Interviewer: The target is a HypC/HybG/HupF family hydrogenase formation chaperone from Pseudomonadota, possibly one domain of it. Its sequence: MCLAVPAQIISLDGTLAVAEMSGVKKQIDVTLTPEVVPGDWVVVHVGYALQRIDPLKAQETLAAMRTAGNLGSDAMAAS
The binder is a nanobody, and its starting sequence is: QVQLQESGGGLVQAGGSLRLSCAASGRTDGILATGWFRQAPGKEREFVAAITSIYGYENYADSVKGRFTISRDNAKNTVYLQMNSLKPEDTAVYYCAAAEFDRGPIKWLYWGQGTQVTVSS

Structure prediction before any mutation:
């Protein structure tokens, strides 16, 4: 069960980063992924970067989330 | 308070392998991740690898990806770094570190004393 969302690092300031998730910029904590640089992709849970992932994995995950999101949105409308 | 003890360092020929161990003791319940940093003479300390406590997410510096593997044995409170295909550039003091919440932010709060790894050509 995965609650982590792919995000792209835009900028870093110490252990904080601005990351973009689905067009929205948010501040996240990157202490647990110290290797990241701007342009890198991470999975984010509750404001914390947990793992750096490569761009192809990020694209696959985002594509899967869009499909699941469409299905989940339909289910919410039906209920 | 957490105490970390590294072991497994030494002298090895290029292309060889070593396994580092980091044993944690004390109040380990709050550890969010355990990892390895290294510092060569005259250089800044750099990240090597880390593994998260809850989901086991592994992260690696680009310079070691594919050659080093981090793993965890929860029963022993020990994290391992398997270092394969070693290069002279891997020569450094390797430090184990543990990350925890420090009254809000996450910080690498606990550090071992370091273990020397020397890779000869």
Every structure and every binding effect discussed here is calculated, not measured in a laboratory.

Interviewer: The first round makes two mutations, Y55K and N59A, both in CDR2. Is binding to the target lower or higher after them?

Designer: Lower, and by a wide margin in the prediction, so the parent sequence, meaning the best design so far, is still the starting one. In it, the binder's Y55 has no steady partner. N59, counting straight along the chain, lies against the target's E35 and Q51, and its side chain hydrogen-bonds to the backbone of the target's L50 and R52. With both mutations the model no longer settles on a trustworthy placement. Alanine has no polar group to make those hydrogen bonds, which probably hurts, but Y55K could share the blame.

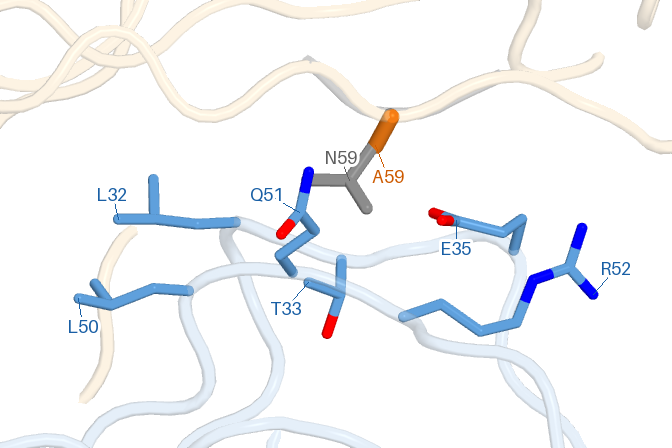
N59A, with the old side chain in gray, the new one in orange and target residues including E35, L50, Q51 and R52 in blue; the variant is laid onto the earlier design's pose. Each close-up shows one of several predicted models, with close polar atoms joined by dashes; some don't hold up in repeat predictions, and the text doesn't count them.

Interviewer: Next come Y57G in CDR2 and A99L at the start of CDR3. Give me a call: keep, cut, or indifferent?

Designer: Cut; predicted binding worsens greatly. In the parent sequence the binder's Y57 covers the target's L50 and Q51, while A99 only grazes the target's L32. Again, the variant gets no placement the model trusts. Glycine has no side chain to cover L50 and Q51, a likely part of the problem, though the pair leaves the effect of A99L unresolved.

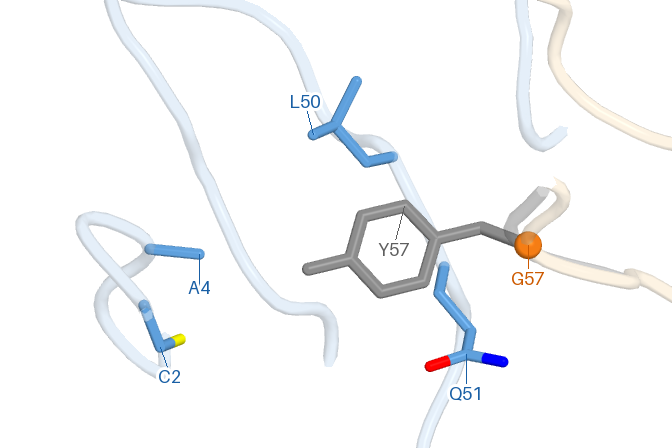
Y57G beside the target's L50 and Q51, with C2 and A4 also drawn; the variant is laid onto the earlier design's pose.

Interviewer: The third round is a single mutation, F101Y, in CDR3. When comparing with the parent sequence, has it improved binding to the target?

Designer: No, predicted binding is on a par, so the parent sequence stays. F101 rests on the target's Y48, and the tyrosine makes only marginal contact there. Elsewhere, the binder's T52 reaches the target's L50 and its I106 reaches the target's D29. Those gains may offset the looser fit at Y48. Tyrosine also keeps the aromatic ring, adding just a hydroxyl.

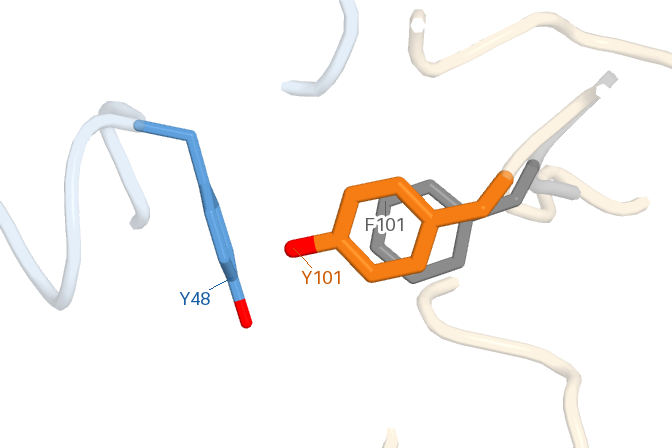
F101Y next to the target's Y48.

Interviewer: E58Y now, in CDR2, swapping an acid for an aromatic residue. Is binding lower or higher after it?

Designer: Higher, according to the prediction, and E58Y joins the parent sequence. Residue 58 hydrogen-bonds to the target's Q51 through its own backbone, and that bond is present before and after. The new side chain shows no listed contact of its own. The visible gain is next door, where the binder's Y57 now also touches the target's V43. Losing the negative charge may help, but the contacts don't settle why.

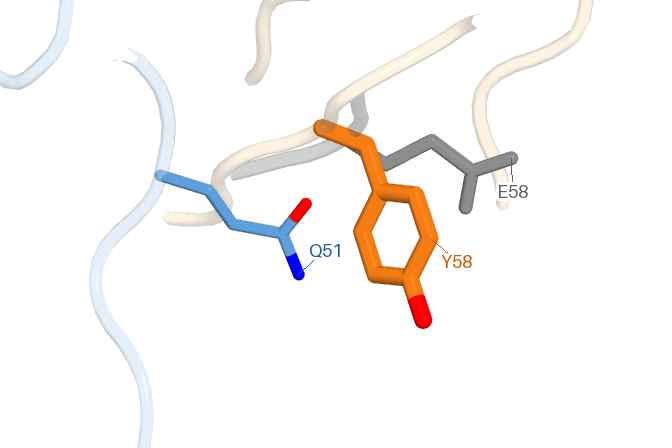
E58Y near the target's Q51.

Interviewer: The next round puts the acid back, Y58E, and adds P105R in CDR3. Keep, cut, or indifferent?

Designer: Cut; binding is predicted to worsen. The backbone bond from residue 58 to the target's Q51 survives once more. R105 gains a hydrogen bond to the target's T15, where P105 merely brushes D29. The binder's I106 packs against D29 but gives up its backbone hydrogen bond to that residue. The decline fits the previous round, in which glutamate is the weaker choice at 58, though two mutations change here at once.

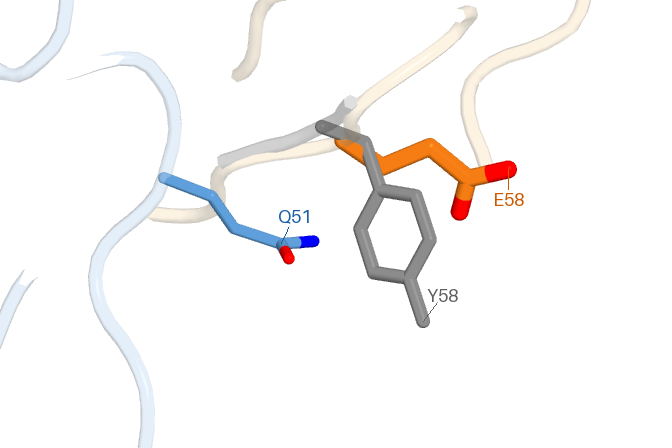
Y58E near the target's Q51.

Interviewer: P105R returns, this time with Y55G in CDR2, and Y58 stays. Has this version improved binding over the parent sequence?

Designer: Yes, predicted binding improves, and both mutations are carried forward. Y55 touches the target's L3 beforehand, and G55 has no steady contact, so that patch is given up. R105 lies along the target's L16, and the binder's I106 packs on D29. An arginine's long, positively charged side chain plausibly suits a spot near the acidic D29. Still, the two mutations arrive together, so neither can claim the gain.

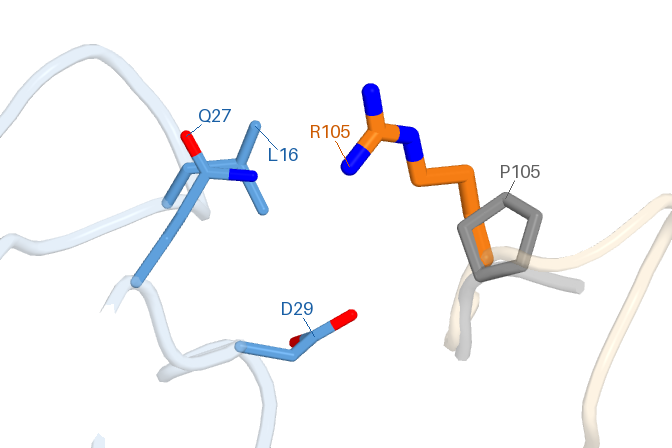
P105R beside the target's L16, Q27 and D29.

Interviewer: Now N59W in CDR2 with I106H in CDR3. Is binding lower or higher?

Designer: Much lower, by prediction, and the parent sequence is unchanged. By now N59's side chain hydrogen-bonds to the backbone of the target's L32, L50 and R52, and packs on T33 and Q51. I106 nestles among the target's D29, T31, L32 and Y48, and its backbone bonds to D29 and T31. With both replaced, no reliable placement emerges. Tryptophan is far bulkier than asparagine, and histidine is more polar than isoleucine; either could be responsible.

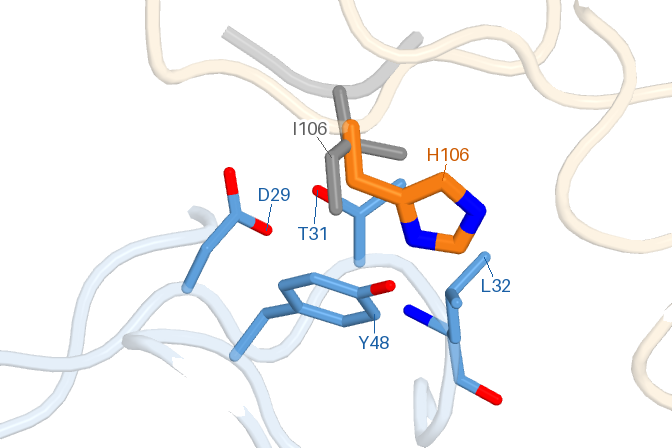
I106H among the target's D29, T31, L32 and Y48; the variant is laid onto the earlier design's pose.

Interviewer: A gentler change at 59 follows, N59S, together with R105H. Keep, cut, or indifferent?

Designer: Cut; predicted binding worsens. S59 still touches the target's T33, but all the side-chain hydrogen bonds of N59 are gone. H105 has no steady contact, where R105 packs on the target's L16. I106 also loses its backbone bond to D29. Both new side chains are shorter than the old ones, which probably explains the missing reach, but this round can't divide the loss between them.

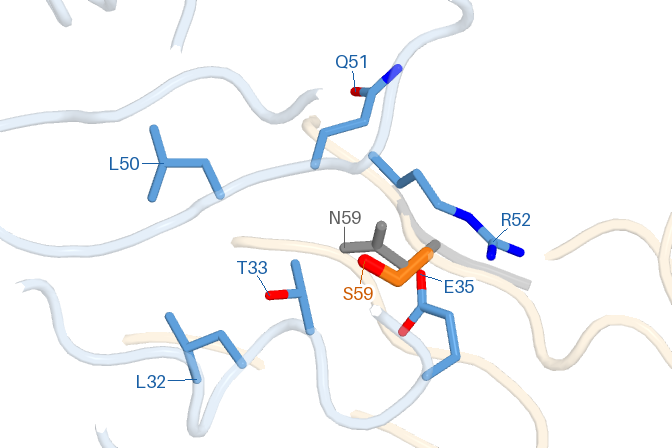
N59S with the target's L32, T33, E35, L50, Q51 and R52.

Interviewer: Next are N59G and, in CDR3, F101N. Compared with the parent sequence, has binding improved?

Designer: No, it declines in the prediction. G59 only skims the target's E35 and makes none of asparagine's hydrogen bonds. N101 has a slim contact with the target's Y48, where F101 packs firmly, and I106 again loses its backbone bond to D29. Glycine has no side chain to bond with, a likely cost. F101N gives up an aromatic ring that F101Y retains, but its share can't be isolated.

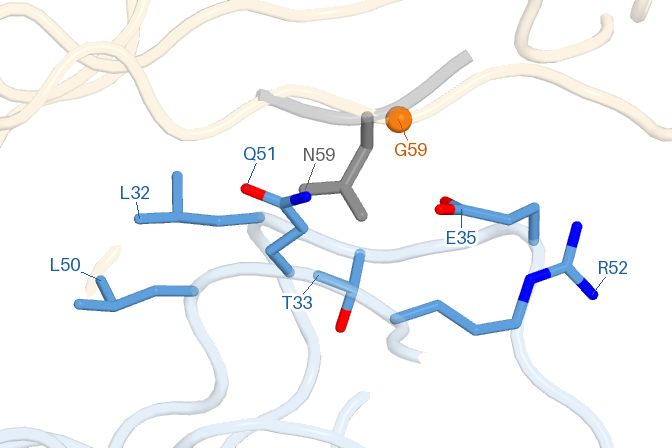
N59G with the target's L32, T33, E35, L50, Q51 and R52.

Interviewer: Over to CDR1, with A33L alone. Is binding lower or higher after it?

Designer: Far lower, the model predicts, so A33 stays. In the parent sequence this small alanine sits against the target's L32. With leucine the whole nanobody is placed differently, and L33 touches the target's T67 instead. The likeliest reason is size: leucine may be too large for the space alanine occupies in the original arrangement.

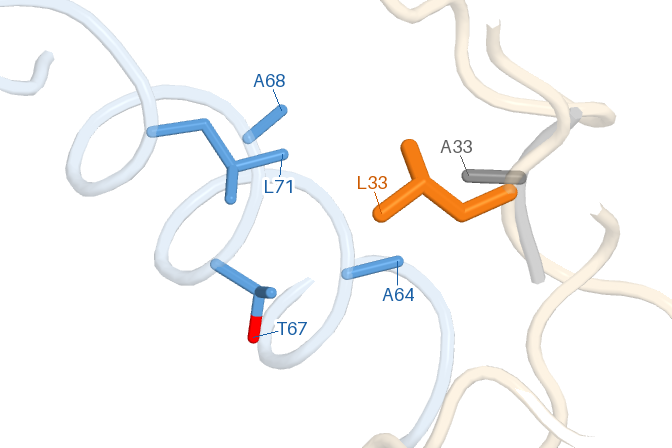
A33L with the target's A64, T67, A68 and L71; the old binder is laid onto the new pose.

Interviewer: The same position goes the other way, A33G, paired with A50L at the start of CDR2. Keep, cut, or indifferent?

Designer: Keep; predicted binding improves, and both mutations enter the parent sequence. G33 no longer touches the target's L32, but the binder's new L50 does, replacing an alanine with no steady contact. The binder's T52 also meets the target's L50, and its I54 meets H45. One loss is the hydrogen bond from W108's side chain to the backbone of T31. A greasy leucine against the target's leucine is a sensible match, though the gain belongs to the pair.

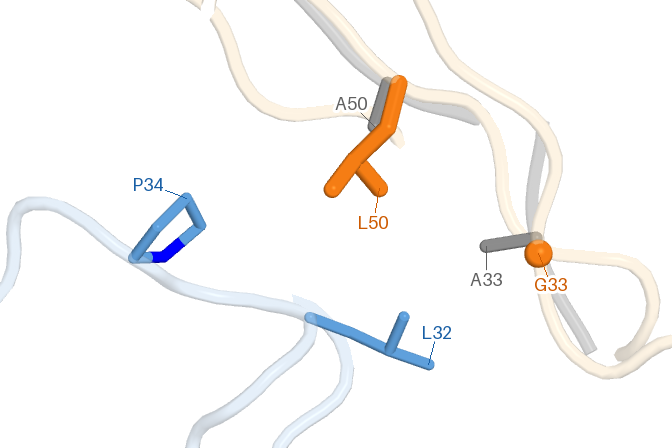
A33G and A50L near the target's L32 and P34.

Interviewer: Two neighbours in CDR2 change next, Y57W and Y58F, both keeping an aromatic ring. Has the pair improved binding?

Designer: No, predicted binding declines sharply. Oddly, the listed contacts are the same: residue 57 still covers the target's V43, L50 and Q51, and residue 58 keeps its backbone bond to Q51. The contacts therefore don't explain the drop. Tryptophan is larger than tyrosine and phenylalanine lacks the hydroxyl, so either change could matter.

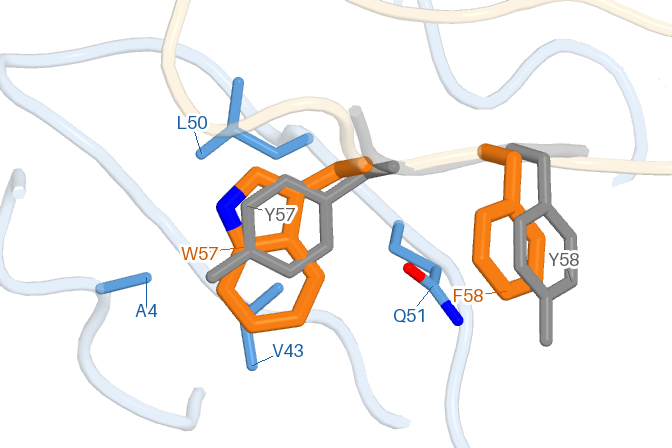
Y57W and Y58F near the target's A4, V43, L50 and Q51.

Interviewer: L50F and Y58L come together now, still in CDR2. Is binding lower or higher?

Designer: Lower again, with a large predicted drop. F50 stays on the target's L32, and L58 keeps the backbone bond to Q51. The damage shows at neighbouring binder residues: I54 leaves the target's H45, while N59 loses its bond to the backbone of L32 and its packing on T33. The bulkier phenylalanine may disturb the loop, but the loss of tyrosine at 58 is an equally open explanation.

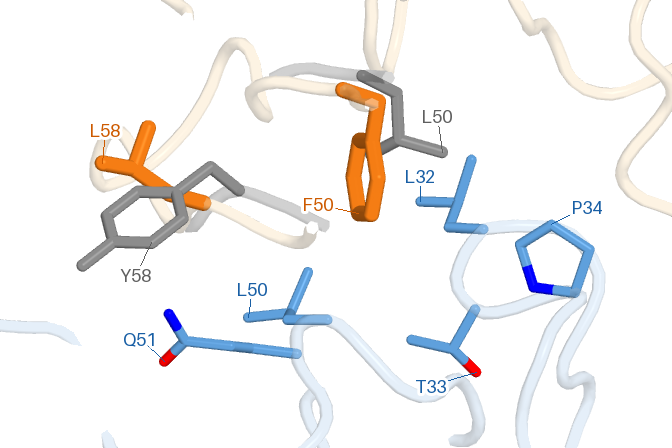
L50F and Y58L near the target's L32, T33, P34, L50 and Q51.

Interviewer: N59S comes back, this time by itself. Keep, cut, or indifferent?

Designer: Cut; predicted binding worsens, and here the serine alone is accountable. S59 bonds to the target's E35 but loses asparagine's bonds to the backbone of L32, L50 and R52, plus its packing on T33 and Q51. Y57 also slips off V43, and D62 loses its backbone bond to E35. T52 and I54 pick up contacts with the target's L32 and L50, evidently not enough to compensate. Serine's shorter side chain probably can't cover the same ground.

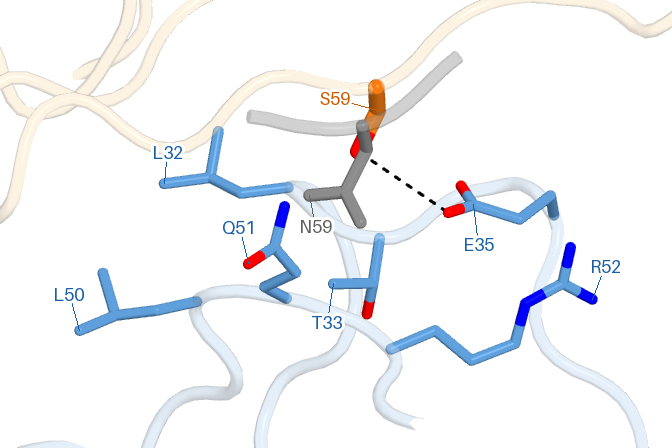
N59S, as a single mutation, with the target's L32, T33, E35, L50, Q51 and R52.

Interviewer: D102S in CDR3 removes a negative charge. Has it improved binding over the parent sequence?

Designer: No, it comes out on a par in the prediction, and the parent sequence keeps D102. Neither the aspartate nor the serine has a steady contact with the target. That fits the flat result: a side chain away from the interface has little to gain or lose there.

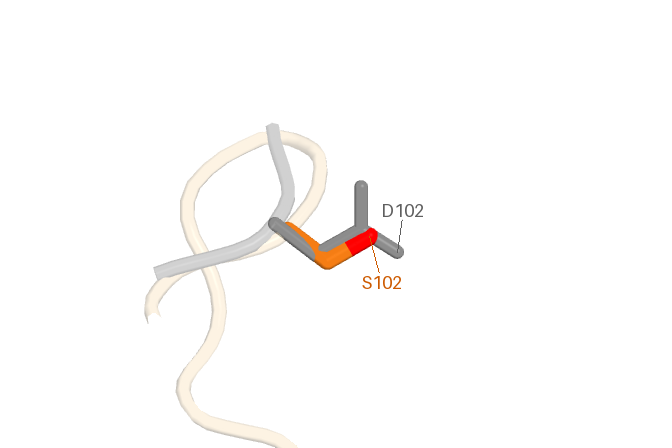
D102S, with no target residue close enough to be drawn.

Interviewer: Back to the tip of CDR3 for R105L and I106H. Is binding lower or higher after this pair?

Designer: Much lower, as predicted. In the parent sequence R105 forms a salt bridge with the target's D29, bonds to T15 and packs on L16; L105 has no steady contact at all. H106 touches D29 and hydrogen-bonds to Y48, but the backbone bonds to D29 and T31 and the packing on T31 and L32 disappear. Leucine has no charge to pair with D29, a plausible cost, yet I106H may weigh as much.

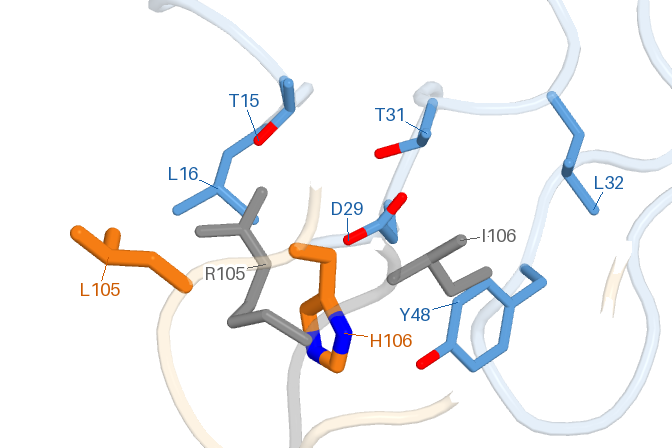
R105L and I106H near the target's T15, L16, D29, T31, L32 and Y48.

Interviewer: Then Y57N, alone, in CDR2. Keep, cut, or indifferent?

Designer: Cut; the predicted loss is large, and this time only residue 57 is changed. N57 still touches the target's L50 and Q51 but no longer reaches V43. Nearby, I54 loses H45, N59 trades T33 for E35, and D62 drops its backbone bond to E35. Asparagine is smaller than tyrosine and has no aromatic ring, which likely leaves V43 uncovered.

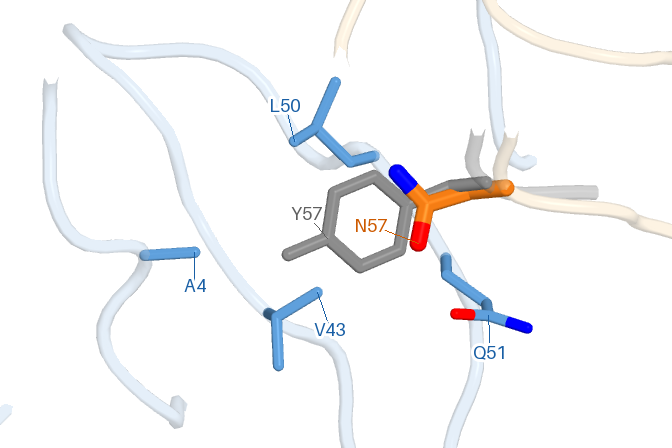
Y57N near the target's A4, V43, L50 and Q51.

Interviewer: With the last round done, which design stands as the overall best?

Designer: The one carrying A33G, A50L, Y55G, E58Y and P105R, predicted to bind far better than the start, with moderate confidence in its interface. Its sequence: QVQLQESGGGLVQAGGSLRLSCAASGRTDGILGTGWFRQAPGKEREFVALITSIGGYYNYADSVKGRFTISRDNAKNTVYLQMNSLKPEDTAVYYCAAAEFDRGRIKWLYWGQGTQVTVSS

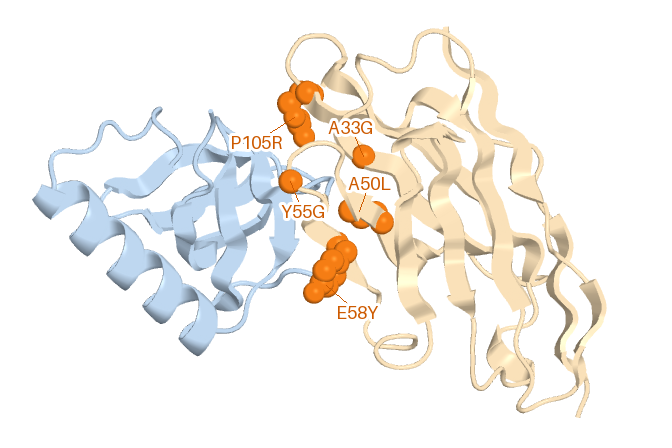
The whole final complex, target in pale blue and nanobody in pale orange, with the side chains that differ from the start as orange spheres.

Interviewer: So what does this target want from a binder?

Designer: The predictions favor a CDR2 that both covers and hydrogen-bonds. Position 59 wants asparagine, whose side chain bonds to the target's backbone at L32, L50 and R52. Serine alone is worse, and alanine, glycine and tryptophan all appear in losing pairs. Position 57 wants tyrosine over V43, L50 and Q51: asparagine alone costs a lot, and the pairs with glycine or tryptophan fare badly too. At 58, tyrosine beats glutamate, while phenylalanine and leucine are tested only in losing pairs.

Interviewer: And around those?

Designer: Position 33 should stay small, since leucine there upsets the placement. Leucine at 50 suits the target's L32, although it is credited only together with A33G. In CDR3, the predictions favor a greasy isoleucine at 106, among D29, T31, L32 and Y48, and a positive arginine at 105, facing D29. The evidence for both comes from paired mutations. An aromatic residue at 101 suits Y48, with phenylalanine and tyrosine about equal. Positions 55 and 102 seem to need no contact of their own.

Interviewer: What should a designer avoid?

Designer: Trimming N59 or Y57, putting bulk at 33, and placing histidine at 106, which appears only in heavily losing pairs. It's also unwise to trust a contact list alone, because Y57W with Y58F keeps its listed contacts and is still predicted to bind far worse.